# Minibinder design review: AmpD amidase

The target is 1,6-anhydro-N-acetylmuramyl-L-alanine amidase AmpD from Armatimonadota.

Target sequence: MRTAVPLVACMAVMAHAQDTPPPAYEYVPGSFVLFESPNFGDRPEGTVIDTIVLHHTASSGLDGVIKWFQMPESQVSAHFTVGKDGTIVQHVSTYKRAWHAGKSIDQYGRENLNDFSVGIELVNKGDGSEPWTKEQVEATQHLVAAMMRRFPIRQIVSHEKIAVPAGRKNDPLGFPWESMRRFGVSLWY

Starting binder sequence: MTMEEAAEAIVKRFSKDFKEVIAIPDEEEGILQIVLLVSQNAGGRRGMIVINLPKDDVEEMNEEEVLAEVEKHIKKHEKRVKKF

Co-folded model of the target and the binder:
């Protein structure tokens, strides 16, 4: 169990604005950029974060996604976005509820996946015209490994598969799911 | 350097360049975590660079090498953070 001291110290120093929640333990190997989204809520009390949801952005550019998630009127966010060059951006603390899954149900019949999942957006037009780059896939693997060290992840799922009704989403289209088999958890996509 | 010595050097070197610099040794994770507050827009939303240096790497470096490694990570992200 981690002590409260490192978390409290980090939160106290990083949070100068009274209403902005500080980042929690946002460990990701190497370095990354955090651009805060206002579009988040609290997870239900006692929630076990046990699911990773993969998305595609339906756009070619990381900067546009950052801007979109920073706009309160968008009413959407994810915890992370991974660019085509492998750049990782965090938008929402993993301890908070990001707004990424929409109406959803998992393979175990649990609804409202925003409550108990980490949402990862992968920059891609989502129409089959763009390759999934090696840099992007490797960065995604590193991010997933980091999430698995932090949380008791039991499944990695596609937005497509969890979305209700079936067929509402198609993301992440063409993603190389074989890259996720190394983690030894259920893949539902 | 020790992670504590490195943290002090990093804060000293970079505090004039960023709105805030935090460097925290995390012995449990075996990293030195550096957070550089780059921007805060009119709505209070923050842009930050987060750097995680492995403890073993830091302990094999002198001050000049540690500071250069941090600068390398800053350069990797600076163009993007300046947009926001």
């Amino acid at each position: 169990m981690r002590t409260a001291v490192p978390l409290v110290a980090c939160m106290a120093v990083m949070a100068h604005a009274q209403d902005t929640p500080p980042p929690a333990y946002e460990y990701v190997p190497g370095s990354f950029v955090l651009f805060e989204s206002p579009n988040f809520g609290d997870r239900p009390e006692g929630t076990v974060i046990d699911t990773i949801v993969l998305h595609h952005t339906a756009s070619s550019g990381l900067d546009g996604v950052i801007k979109w998630f920073q706009m309160p009127e968008s009413q959407v966010s994810a915890h992370f976005t991974v660019g085509k060059d492998g750049t990782i951006v965090q938008h929402v603390s993993t301890y908070k509820r990001a707004w990424h899954a929409g109406k959803s149900i998992d393979q175990y019949g649990r609804e409202n996946l925003n409550d108990f999942s980490v949402g990862i957006e992968l920059v891609n037009k989502g129409d089959g015209s763009e390759p999934w780059t090696k840099e992007q896939v490797e960065a995604t693997q590193h991010l997933v490994a980091a999430m698995m060290r932090r949380f008791p992840i039991r499944q990695i799922v596609s937005h497509e598969k969890i979305a209700v009704p079936a067929g509402r989403k198609n993301d992440p289209l063409g993603f190389p799911w074989e890259s996720m088999r190394r983690f030894g958890v259920s893949l539902w996509y | 350097m020790t992670m504590e010595e490195a943290a002090e050097a990093i804060v000293k070197r970079f505090s004039k360049d960023f709105k805030e610099v935090i460097a925290i040794p995390d012995e449990e994770e075996g990293i030195l975590q550096i957070v550089l507050l780059v921007s805060q827009n009119a709505g209070g939303r923050r842009g930050m660079i987060v750097i995680n240096l492995p403890k073993d790497d830091v302990e094999e470096m002198n001050e000049e090498e540690v500071l250069a490694e941090v600068e390398k990570h800053i350069k990797k992200h600076e163009k993007r953070v300046k947009k926001f």

All structures and binding effects described here are computed predictions, not measurements.

## 1. F84→N

The binder's last residue, F84, rests against target F35, D63, I66 and K67. With F84→N, the binder is predicted to perform like the starting design, which remains the current lead. Asparagine still touches target F35 and I66 and hydrogen-bonds to D63, which may offset losing the ring.

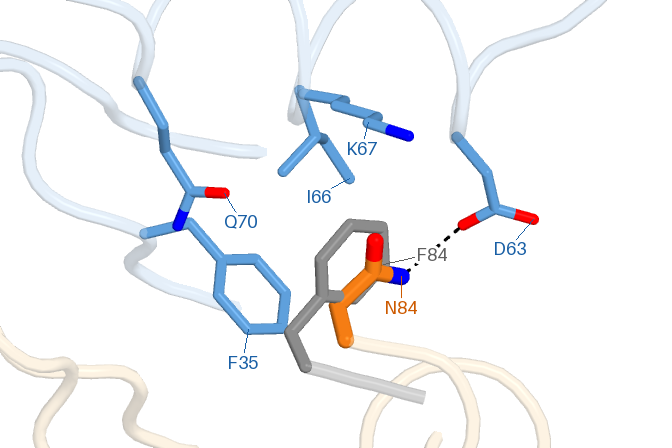
F84→N, with the old side chain in gray, the new one in orange and target F35, D63, I66, K67 and Q70 in blue. Only one of the repeated predictions is pictured each time, with dashes for its possible hydrogen bonds; a bond that most other predictions lack is treated as absent in the text.

## 2. E20→N

E20, on the binder's first strand, only grazes target V13 and H16. Under E20→N, predicted affinity holds steady, and the mutation is not kept. Asparagine brushes target D19, T20 and P21 instead; neither side chain seems engaged enough to matter.

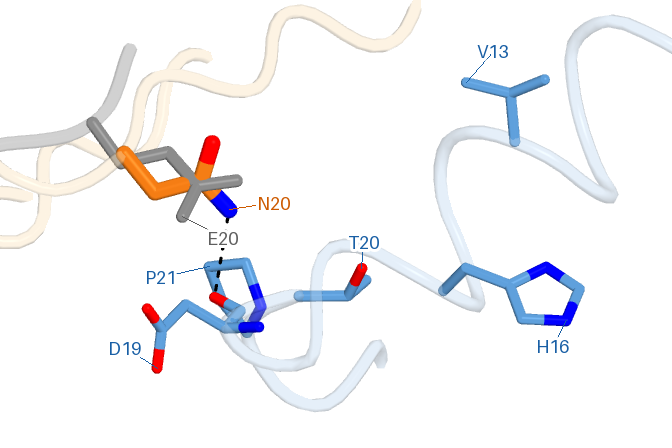
E20→N with target V13, H16, D19, T20 and P21.

## 3. I22→A, R80→K and K83→V

I22, on the binder's first strand, touches target V13. On its third helix, R80 lies against target F35 and L62, and both R80 and K83 form salt bridges with target D63. This variant is predicted to perform worse than the current lead and is dropped.

The pose shifts, A22 has no lasting contact, K80 pairs with target D85, and V83 merely touches target D63. Losing the charge pairing with D63 is a plausible cause, though the mutations are not separated.

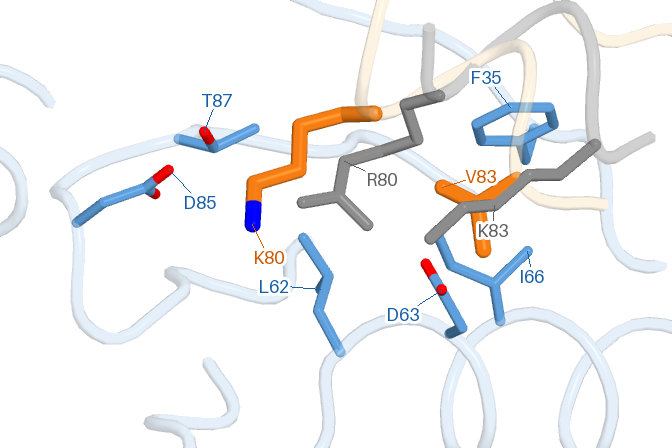
R80→K and K83→V with target F35, L62, D63 and D85.

## 4. K83→S

Binder K83, which pairs with target D63, now changes alone. For predicted binding, K83→S is neutral, so lysine stays. Serine makes no stable contact, suggesting that this salt bridge is dispensable, at least while binder R80 is present.

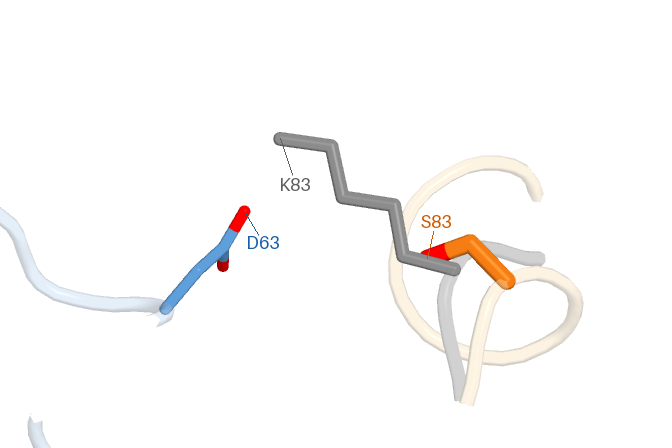
K83→S with target D63.

## 5. I31→V

I31, on the binder's second strand, leans against target Y27. In the model, I31→V pushes binding upward, and the variant becomes the current lead.

Valine, a methylene group smaller, has no lasting target contact here. The binder repositions, and its E29 gains contact with target V28 and a salt bridge to R150. The benefit may therefore come from how the whole binder sits.

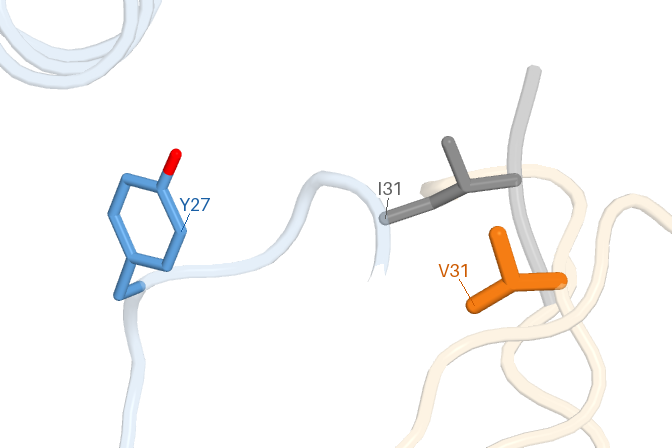
I31→V with target Y27.

## 6. G47→I

G47, on the binder's third strand, makes only glancing contact with target L34 and F35. With G47→I, the binder is predicted to outperform the current lead and replaces it.

Isoleucine settles against target F35. As the pose adjusts, binder Q33 and V35 reach target A24, while some contacts elsewhere lapse. Covering an aromatic ring probably helps, and a β-branched residue generally suits a strand better than glycine does.

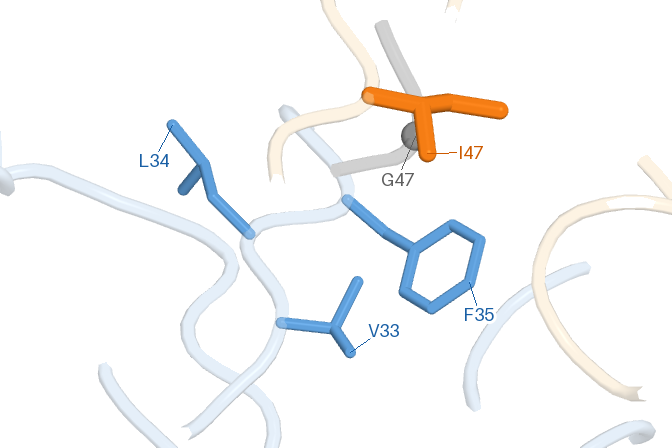
G47→I with target V33, L34 and F35.

## 7. D26→K, V31→I and I51→Q

In the current lead, first-strand D26 hydrogen-bonds to target Y27, V31 now touches the same tyrosine, and third-strand I51 meets target S31. Under these mutations, predicted affinity goes down sharply, and none is kept.

K26 bonds to the backbone of target Y25 instead, I31 has no stable contact, and Q51 only skims target G30 and S31. Undoing the favorable valine probably contributes, but the loss cannot be assigned to one mutation.

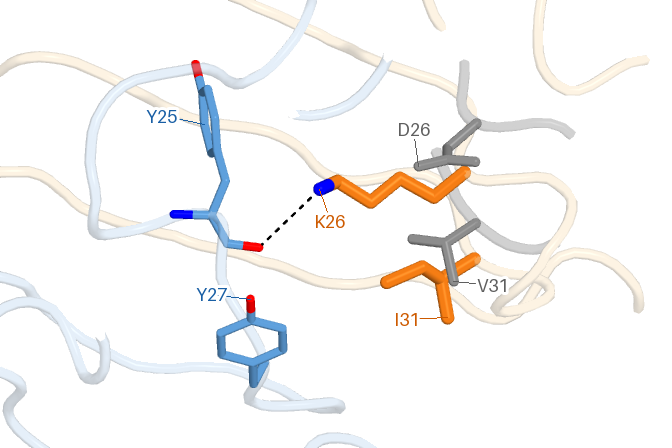
D26→K and V31→I with target Y25 and Y27.

## 8. E29→N, R45→M and K76→R

Binder loop residue E29 touches target Y27, third-strand R45 lies along target E36, P38 and Q70, and third-helix K76 grazes target S31. The mutated form is predicted to perform on a par with the current lead and is set aside.

N29 still meets target Y27, M45 covers target E36, S37 and P38, and R76 stays marginal. Methionine may substitute for arginine's aliphatic stem, suggesting that charge matters little at position 45.

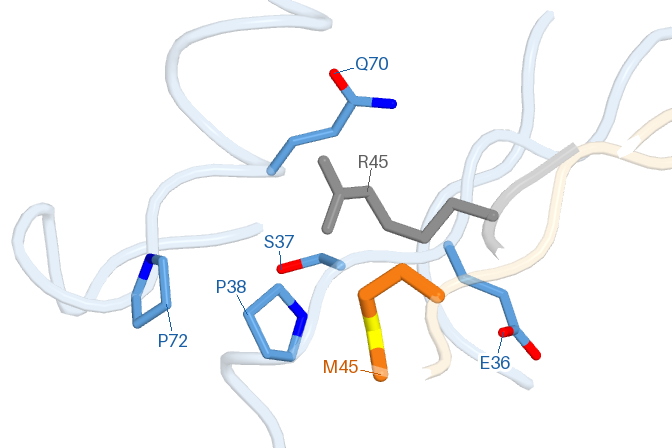
R45→M with target E36, S37, P38 and Q70.

## 9. I22→E

Binder I22 has no lasting target contact in the current lead. For modelled binding, I22→E is neutral and is not adopted. Glutamate finds no partner either, which probably explains why the added charge is tolerated.

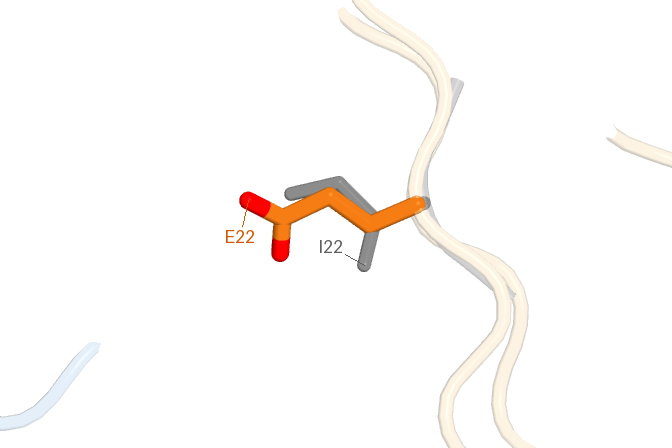
I22→E, with no target residue close enough to be drawn.

## 10. I51→T, N52→F and R80→K

On the binder's third strand, I51 touches target S31, while N52 meets target Y27 and hydrogen-bonds to the backbone of E26, V28 and G30. Binder R80 contacts target F35 and L62 and pairs with D63. Together, the mutations push predicted binding far downward and are discarded.

In a shifted pose, T51 still touches target S31, and K80 keeps the salt bridge but leaves target L62. F52 lies against target E26, Y27 and F32, yet of its hydrogen bonds only the main-chain link to G30 survives. A phenyl ring cannot replace an amide's bonding, a likely but unisolated cause.

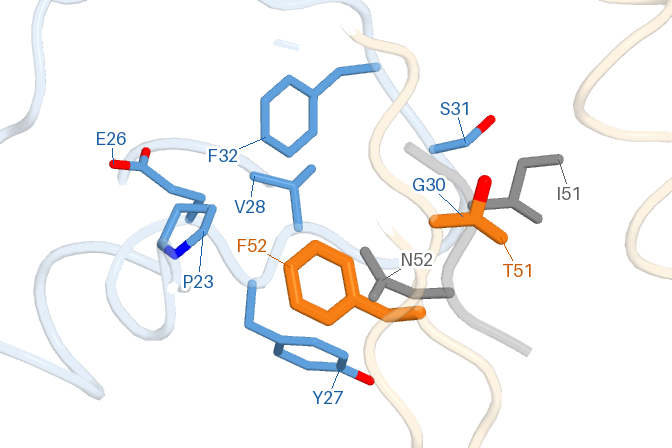
N52→F and I51→T with target E26, Y27, V28, G30, S31 and F32.

## 11. V35→L

V35, on the binder's second strand, touches target A24. With V35→L, the binder is expected to perform like the current lead, so valine stays. Leucine reaches target Y25 instead, and binder Q33 loses its bond to target A24, apparently an even trade.

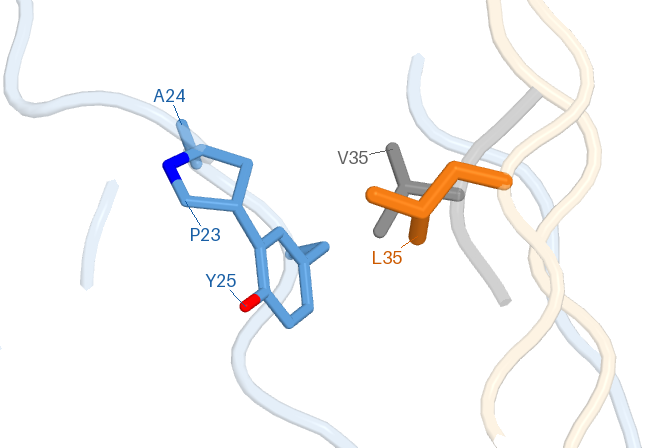
V35→L with target P23, A24 and Y25.

## 12. N41→D, V50→I and E59→D

Binder V50, on the third strand, sits against target F32 and pairs with its backbone. Second-strand N41 and second-helix E59 have no stable target contacts. Under these mutations, predicted affinity goes up, and all three pass into the current lead.

I50 keeps its hold on target F32 and adds Y25, which binder V35 and M48 now also touch. D41 and D59 remain unengaged. Fuller hydrophobic packing around target Y25 is the likeliest explanation, although V50→I is not tested alone.

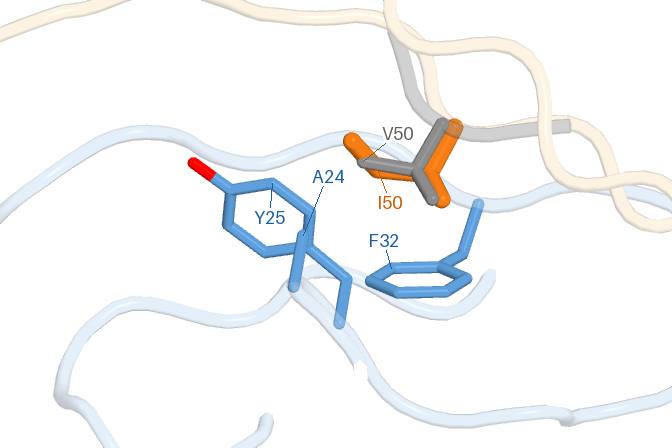
V50→I with target A24, Y25 and F32.

## 13. D26→H

Binder D26 both touches and hydrogen-bonds to target Y27. Against the target, the D26→H form is predicted to perform on a par with the current lead, which stands. Histidine preserves both interactions, so a negative charge appears unnecessary.

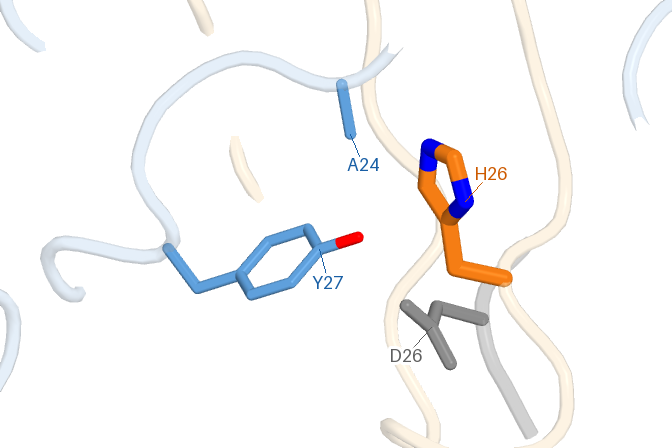
D26→H with target A24 and Y27.

## 14. I24→T, I50→H and N52→A

The binder's first-strand I24 has no lasting contact, I50 meets target Y25 and F32, and N52 engages target E26, Y27, V28 and G30. For predicted binding, this combination is detrimental and is dropped.

T24 stays unengaged, H50 loses target Y25, and A52 retains only the main-chain bond to target G30. The binder moves, and its D26 and E29 leave target Y27. The changes at 50 and 52 could each account for the decline.

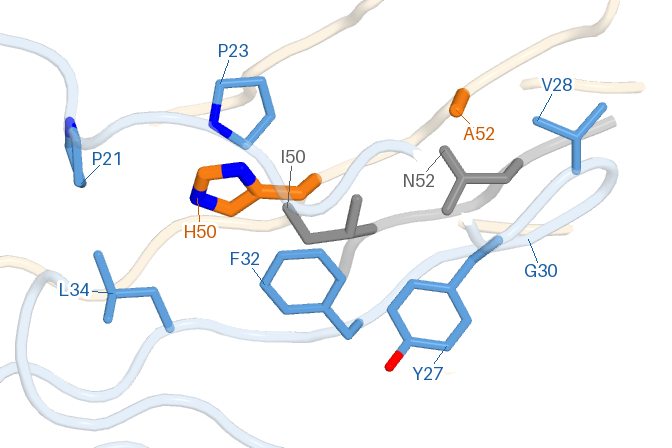
I50→H and N52→A with target Y27, V28, G30, F32 and L34.

## 15. I50→E

Binder I50, resting against target Y25 and F32, now changes alone. I50→E pushes predicted binding steeply downward, so isoleucine stays.

Glutamate keeps the contact and backbone bond with target F32 but loses Y25. The pose shifts, and binder N52 loses its bond to target E26. Placing a carboxylate among aromatic rings probably costs hydration without offering a compensating partner.

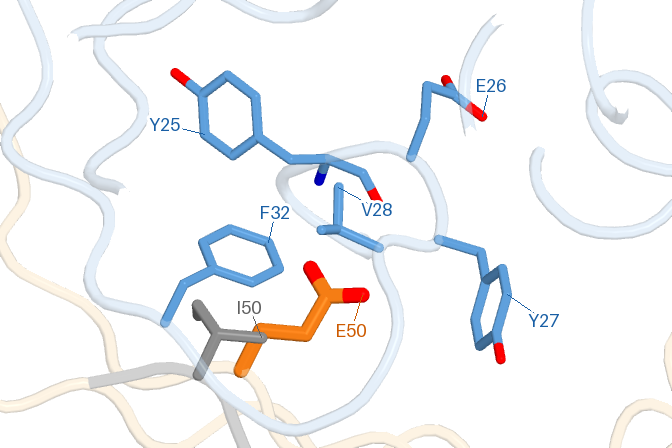
I50→E with target Y25, E26, Y27, V28 and F32.

## The final design

The best design is variant 12, which carries I31→V, N41→D, G47→I, V50→I and E59→D. It is predicted to bind far better than the starting design, and its interface is modelled with confidence.

Final binder sequence: MTMEEAAEAIVKRFSKDFKEVIAIPDEEEGVLQIVLLVSQDAGGRRIMIIINLPKDDVDEMNEEEVLAEVEKHIKKHEKRVKKF

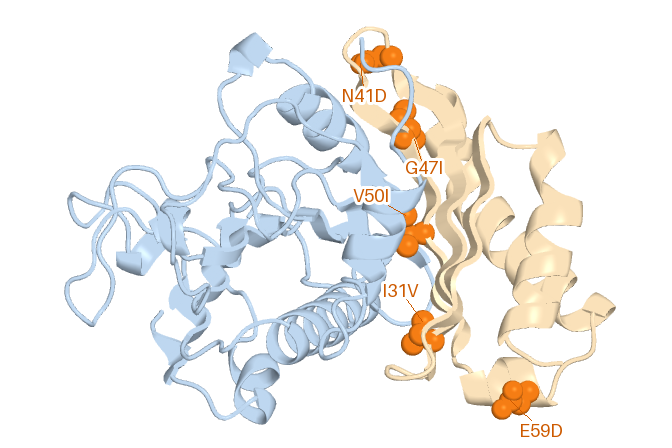
The final complex, with the target in pale blue, the binder in pale orange and side chains that differ from the start as orange spheres.

## What this target wants

The predictions favor a binder whose third strand pairs with the target's backbone, joining binder 46, 48, 50 and 52 to target E36, L34, F32 and G30, respectively. Along it, they favor hydrophobic side chains: isoleucine over glycine at 47, against target F35, and isoleucine at 50, against target Y25 and F32. Asparagine at 52 appears worth keeping for its bonds to the target backbone, though both unfavorable replacements come with other mutations.

Near target Y27, the models prefer valine to isoleucine at binder 31 and accept either aspartate or histidine as the hydrogen-bonding residue at 26. On the binder's third helix, H73 and H77 bond to target S31 but are never varied. R80 combines nonpolar contact with a salt bridge to target D63. Binder positions 20, 22, 29, 35, 45, 76, 83 and 84 each tolerate a substitution without predicted gain.

The clearest thing to avoid is a negative charge at binder 50. With less certainty, because the evidence comes from combined mutations, the predictions also disfavor histidine at 50, polar residues at 51, loss of the amide at 52, and lysine at 26 or 80.